Client: What stands out at this site on the target, an Lrp/AsnC family transcriptional regulator?

Consultant: A phenylalanine on a helix, flanked by other nonpolar side chains and bordered by charges. All structures and binding effects here are computed rather than measured.

Client: The target sequence is: MAPFHPSGVPVKEENRQPAPPALDELDRKLIAALQKDGRKPFSALAEEFNVPASSVRYRVQRLEESGVLQIVGIANPLNIGFDRLALIGVRCEPGTGRAVCAALSEFPETSYVVLTTGSFDVMVEVVCKDVSHYAEFMFEHLQKVPGVASTETFFVLEAHKLAYGWGVGEAVPSATE

The starting minibinder is: SNLEKFREAAREISAKARRRFPDAGPEELERIIENAKLILFQVMLQNDGDLEGFHMEFEKPPQ

Backbone model:
Amino acid sequence: MAPFHPSGVPVKEENRQPAPPALDELDRKLIAALQKDGRKPFSALAEEFNVPASSVRYRVQRLEESGVLQIVGIANPLNIGFDRLALIGVRCEPGTGRAVCAALSEFPETSYVVLTTGSFDVMVEVVCKDVSHYAEFMFEHLQKVPGVASTETFFVLEAHKLAYGWGVGEAVPSATE
Amino acid sequence: SNLEKFREAAREISAKARRRFPDAGPEELERIIENAKLILFQVMLQNDGDLEGFHMEFEKPPQ
């Protein structure tokens, strides 16, 4: 009954088993609490989990610096004047996928850039005011990134869920009310 | 450039839509124009910016 190996980690070649991050139970509790309420004061977390506030501060700082945790406000772009949310599949020239991801991540229009398996090499989420803004981004920026071979654009008609918390998180309210 | 071609065609489409739908409310007209721009953009992507043979017609107003 061979169990699955989690082979979907894109960070490295996986010719070696990654050690889990050094997350203990308190780290996981802090992640869960902050995914639910990113504004929760460290003193309240310390009281809730019966630990010193300095321990909470140290752990949260370490989690943020290591990239395990990111605390941000998330707005629904369709509710704040951006009328176009799009997903773009990008096919890249051989060996260029990571460089393409790095370049695409620098654009202010991109909100999500990942290296993928499947029919596309990179998937990108893009937020623009309108079609004219998207055309400018596509023709003057995305298509000019070295290594981009082709693209396919999927304009979002309705956003039913926009959430970034895993396993515990409070979802960001959907654009569809 | 492809962006300049898009912008010029988009201006023509917008003007044509305003002439064809003089009684449309602002929101309805904006949706009509944005949908037409979306079609234009998709055609340009599929043809590497070439608009040869591309035509857009709007349904005539009732009057």

Consultant: That phenylalanine is the target's F139. The binder has 63 residues, so any higher number belongs to the target. The binder's first two helices cover the site.

Client: Take E34A/L45F. On the second helix, E34 hydrogen-bonds to the V131 backbone near the acidic D130, and L45 rests on M138 and F139. What's the predicted effect on binding?

Consultant: Negative, with no reliable pose. Alanine has no polar side chain and phenylalanine may crowd its neighbors, so either could be responsible.

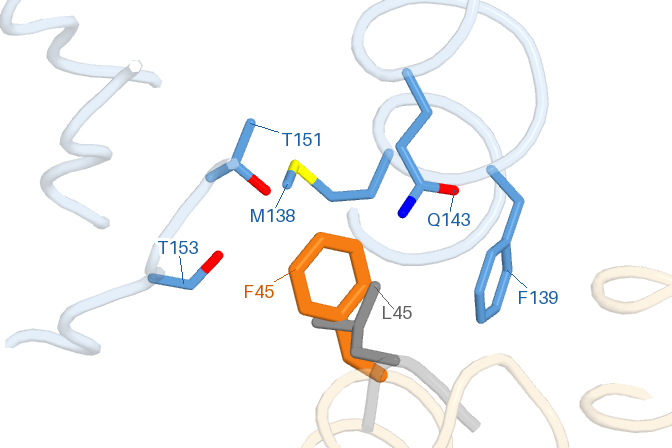
L45F near M138 and F139, with the old side chain gray, the new one orange and target residues blue. These views use one predicted model apiece and draw its polar contacts as dashes; a bond that most other predictions lack is treated as absent in the text.

Client: In K5R/K37E, K5 has no steady contact and K37 lies against V131. Is this predicted to bind worse?

Consultant: Yes, worse, and its placement is uncertain. Reversing a charge near the target's acidic D130 is a plausible cause, though the swaps aren't separated.

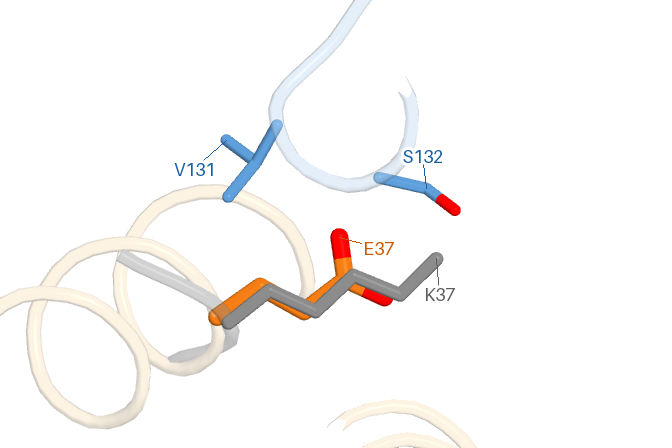
K37E beside V131 and S132.

Client: For R7K/F41D, R7 on the first helix forms a salt bridge with E136, while F41 sits among V131, Y134, A135, M138, F139 and F155. Does it lose predicted affinity?

Consultant: Yes, and no clear pose emerges. Lysine keeps the positive charge, so I suspect the cost of burying aspartate in a nonpolar patch.

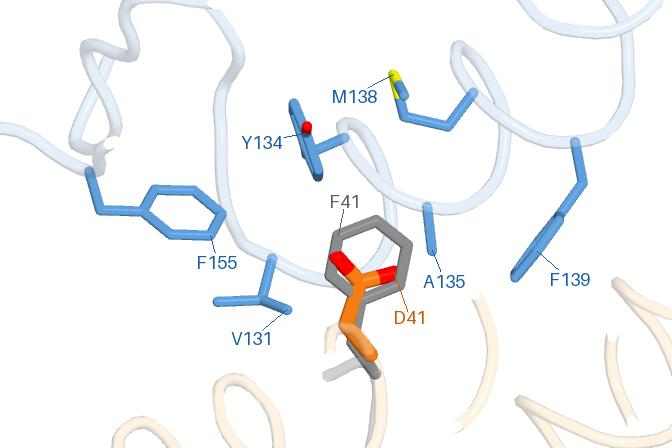
F41D among V131, Y134, A135, M138, F139 and F155.

Client: E34D/F41I shortens the acid by V131 and puts a branched side chain in that patch. What's the expected effect?

Consultant: Positive, so both swaps carry forward. D34 forms a salt bridge with R84, despite the nearby acid D83, and I41 packs on Y134, A135 and F139. The binder's F6 shifts toward F139, and R7 loses its bridge. The new charge pair, a better fit at 41, or both could explain the gain.

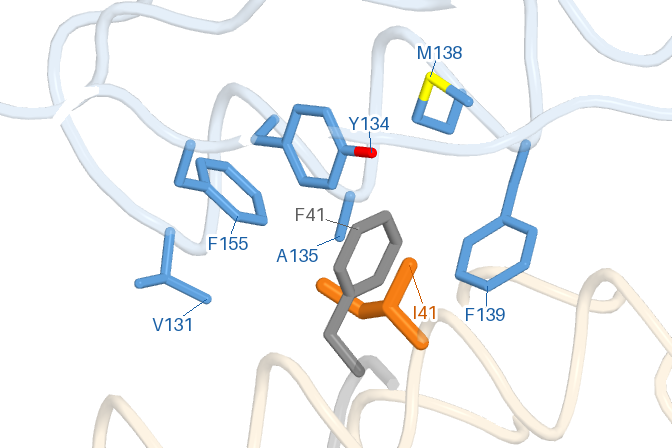
F41I facing Y134, A135 and F139.

Client: Is D34P/I41F, which replaces those residues at R84 and the nonpolar patch, expected to bind worse than the best design so far?

Consultant: Yes, far worse, without a dependable pose. Proline cannot make the salt bridge and tends to disrupt helices; the restored ring may contribute too.

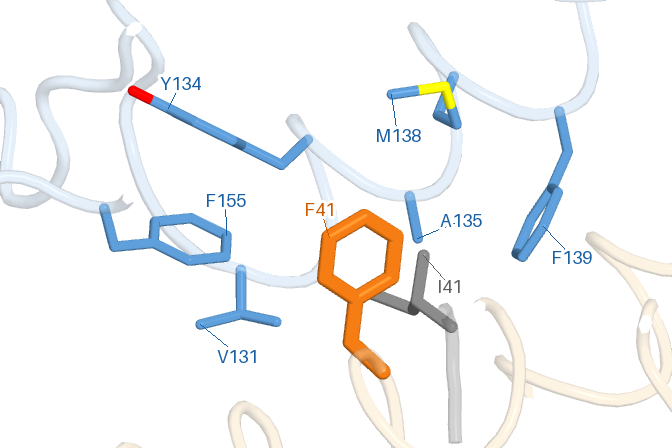
I41F near Y134, A135, F139 and F155.

Client: In K37A/L38F, both original residues touch V131, and L38 also meets F155. Is predicted affinity lost?

Consultant: Yes, and the docking is unresolved. Alanine may give up useful contact at 37, or the ring may be too bulky at 38.

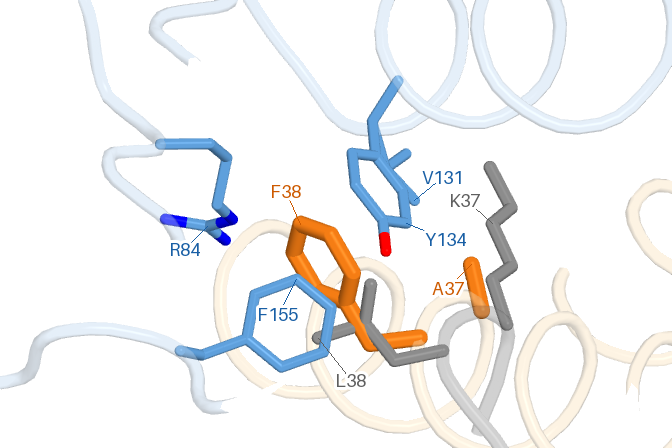
L38F and K37A near R84, V131, Y134 and F155.

Client: L3E changes a first-helix leucine lying across A135, E136, F139 and E140. What's the modelled effect?

Consultant: Negative, with no trustworthy pose. Glutamate probably sacrifices nonpolar packing while bringing a negative charge close to the target's acids.

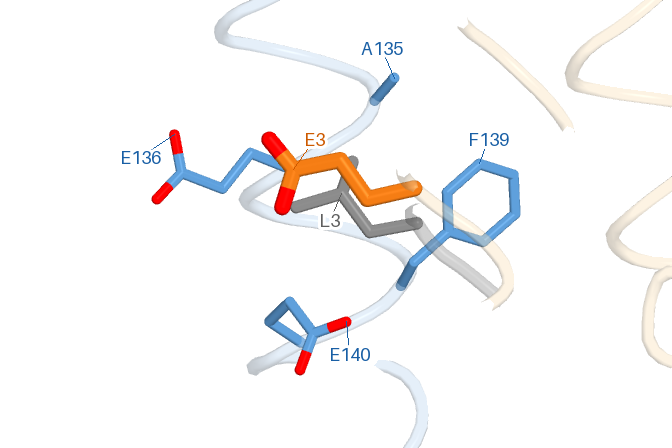
L3E beside A135, E136, F139 and E140.

Client: N2 touches F139 and hydrogen-bonds to Q143. Is N2S predicted to be worse?

Consultant: No, they're comparable, and N2 stays. Serine still touches F139 without the hydrogen bond, suggesting that bond adds little.

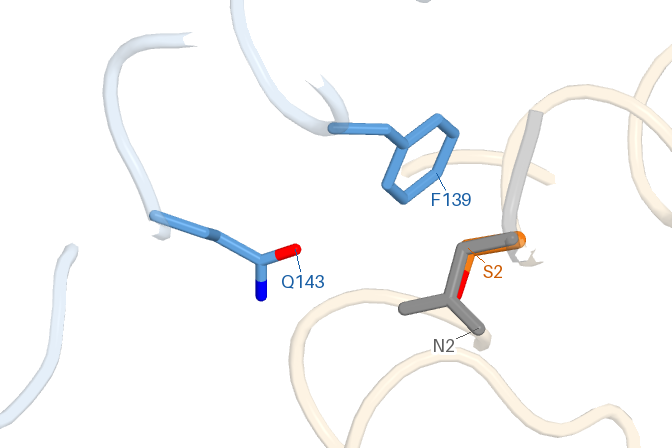
N2S near F139 and Q143.

Client: S1D/N2Q changes that asparagine and the terminal serine, which only grazes E140. Does expected affinity drop?

Consultant: No, it's preserved, though neither swap is kept. D1 remains marginal, and Q2 touches F139 without bonding to Q143. This tip seems tolerant of polar swaps.

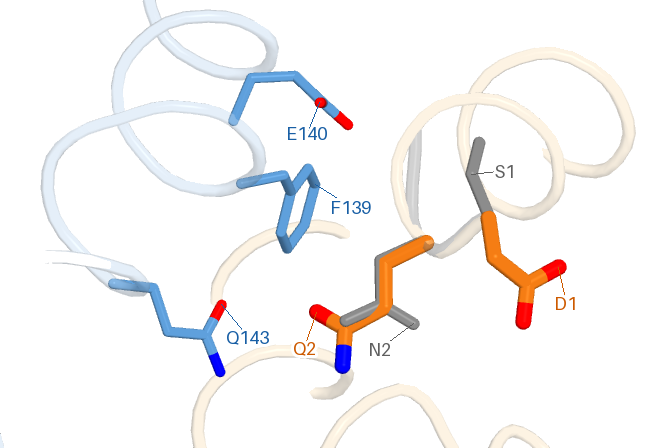
N2Q and S1D near F139, E140 and Q143.

Client: N2F/I41A enlarges the residue by F139 and Q143 and shrinks the one on Y134, A135 and F139. What's the predicted effect?

Consultant: Strongly negative, with no settled pose. Alanine probably underfills the central patch, although the ring at 2 could also interfere.

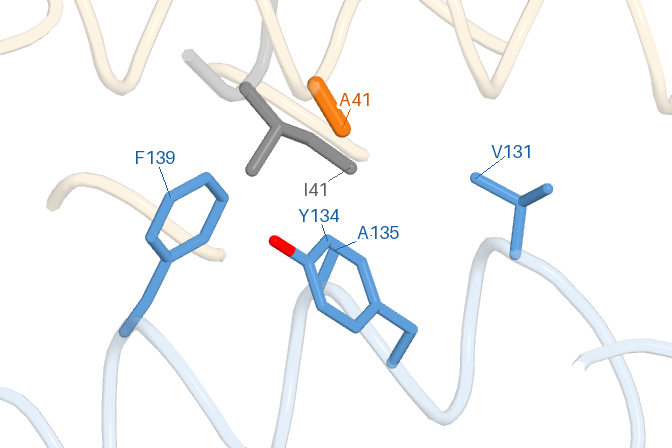
I41A facing V131, Y134, A135 and F139.

Client: N35, on the second helix, has no consistent target contact. Is N35D expected to bind worse?

Consultant: No, it's better, and it joins the best design so far. D35 forms its own salt bridge with R84, alongside D34, and F6 returns to V131 and S132. As a lone swap, this supports adding negative charge beside that arginine.

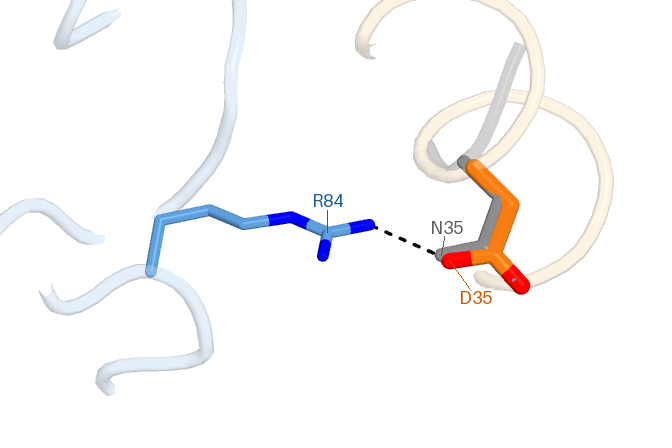
N35D beside R84, with the old binder laid onto the new pose.

Client: In D34P/L45S, D34 engages R84 and the V131 backbone, while L45 rests on F139. Does it lose predicted affinity?

Consultant: Yes, a great deal, and the pose is uncertain. Proline may distort the helix as well as removing a salt bridge, and serine offers F139 little nonpolar surface.

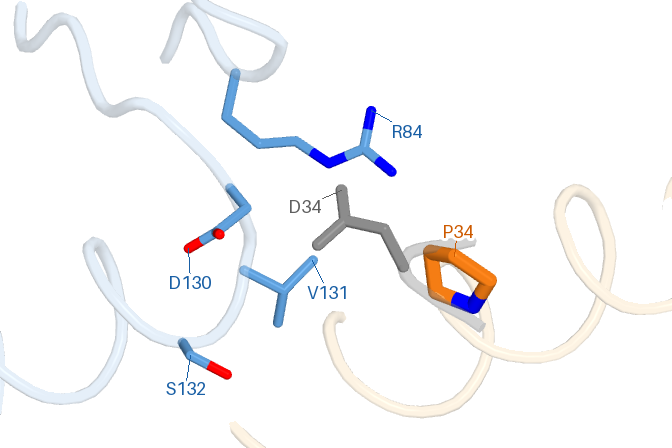
D34P near R84, D130, V131 and S132.

Client: D34E/I41F restores the starting residues while keeping D35. D34 bridges to R84, and I41 touches V131, A135, F139 and F155. What's the computed effect?

Consultant: Strongly negative. E34 keeps the backbone hydrogen bond but misses R84 and remains near D130. K37 loses a hydrogen bond to S132, and L38 leaves R84. F41 reaches more of the patch, so broader contact alone doesn't ensure a better prediction. Which reversal matters more remains unclear.

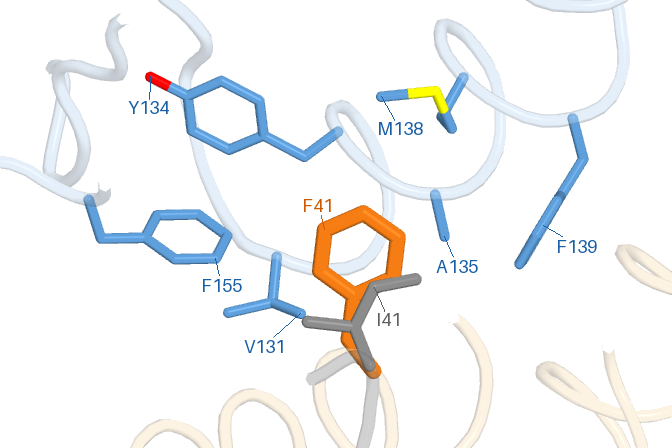
I41F among V131, Y134, A135, M138, F139 and F155.

Client: For F6N/L45Y, F6 covers V131, S132 and A135, and L45 meets F139. Is predicted binding worse?

Consultant: Yes, far worse, with no credible placement. Asparagine likely covers that surface poorly, and tyrosine may be too large at 45.

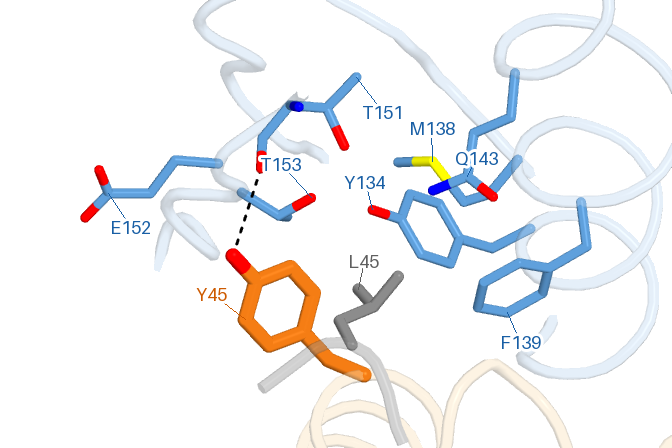
L45Y near Y134, M138, F139 and Q143.

Client: F6V/K37Y changes that same ring, plus the lysine touching V131 and bonding to S132. Is affinity expected to fall?

Consultant: Yes, sharply, and no firm pose appears. Valine is nonpolar but may lack the reach, while tyrosine replaces a flexible, charged side chain with a rigid ring. Either could hurt.

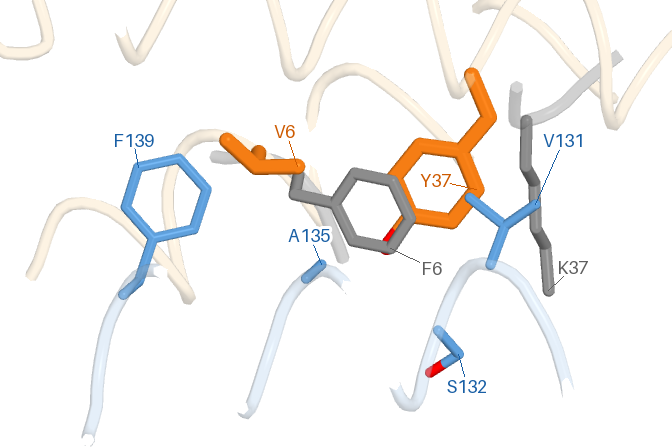
F6V and K37Y near V131, S132, A135 and F139.

Client: L38 now touches R84, V131 and F155. What's the predicted effect of L38D?

Consultant: Strongly negative. D38 forms a salt bridge with R84, but D34 loses its own and ends up near D83. The acids seem to compete, and a charge probably suits the V131 and F155 surface badly.

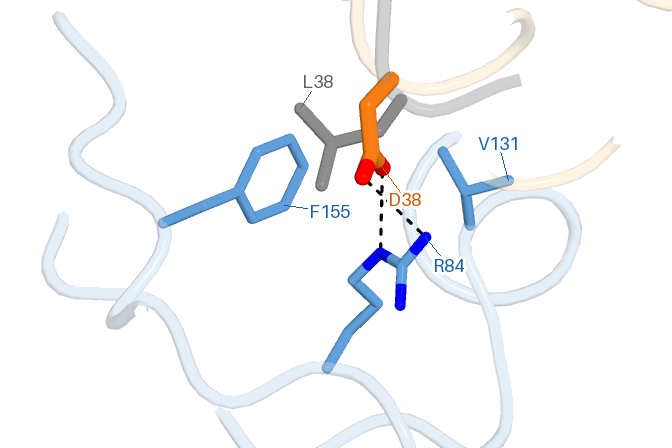
L38D beside R84, V131 and F155.

Client: F6K alone replaces the ring over V131, S132 and A135. Is it modelled as worse?

Consultant: Yes, far worse, and it can't be placed reliably. This isolates position 6, suggesting that lysine's flexible, charged chain cannot replace the ring's packing.

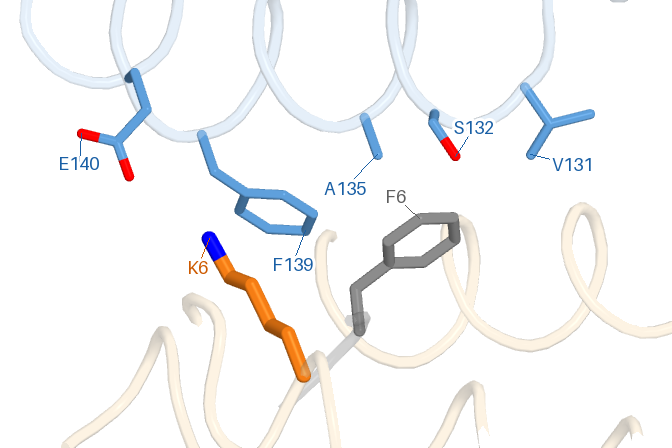
F6K near V131, S132, A135 and F139.

Client: L38A/V43Y trims the leucine on R84, V131 and F155, and changes a second-helix valine with no lasting target contact. Does it lose predicted affinity?

Consultant: No, it gains a great deal, and both swaps are kept. A38 touches only F155, and D34 adds a backbone hydrogen bond with R84. A small, uncharged residue may let the helix settle closer. Y43 has no steady contact, so contacts don't explain any part it plays, and neither swap can take sole credit.

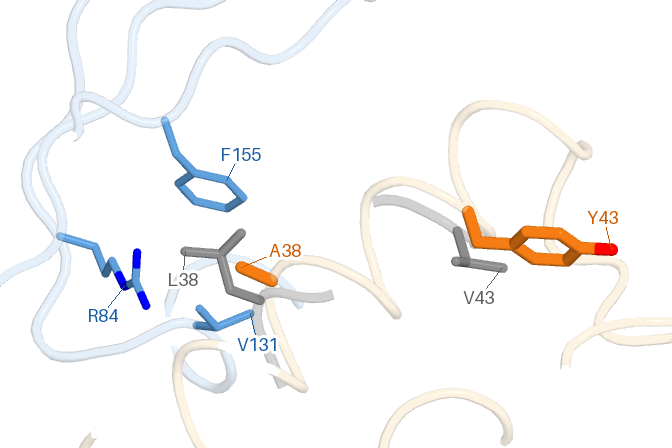
L38A and V43Y, with target residues R84, V131 and F155.

Client: Which design is best overall?

Consultant: That one, carrying E34D/N35D/L38A/F41I/V43Y. It is predicted to bind far better than the start, with a confidently modelled interface. Its sequence is: SNLEKFREAAREISAKARRRFPDAGPEELERIIDDAKAILIQYMLQNDGDLEGFHMEFEKPPQ

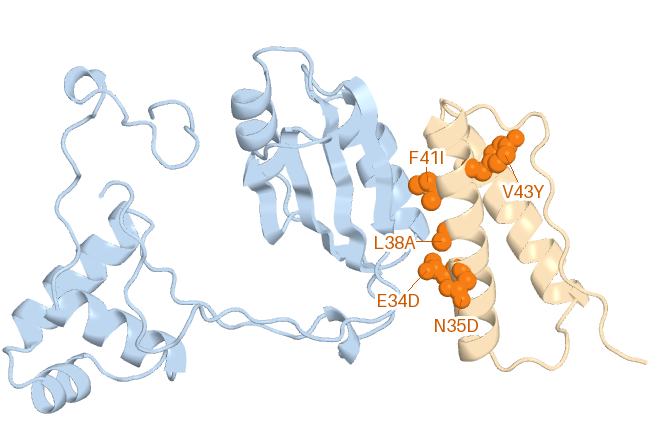
The final complex, with the target pale blue, the binder pale orange and side chains that differ from the start as orange spheres.

Client: So what does this target want from a binder?

Consultant: The predictions favor nonpolar cover over V131, A135, F139 and F155: leucine at binder position 3, phenylalanine at 6, isoleucine at 41 and leucine at 45. They also favor aspartates at 34 and 35 facing R84, and alanine at 38, seen only together with Y43. Around the edge of the final interface, R7 pairs with E136, K37 bonds to S132 and Q42 bonds to the T153 backbone, while positions 1 and 2 tolerate the polar swaps tried.

The clearest things to avoid are acids at 3 or 38 and lysine at 6. Paired swaps also argue, less directly, against proline at 34, replacing K37 or L45, and aspartate or alanine at 41.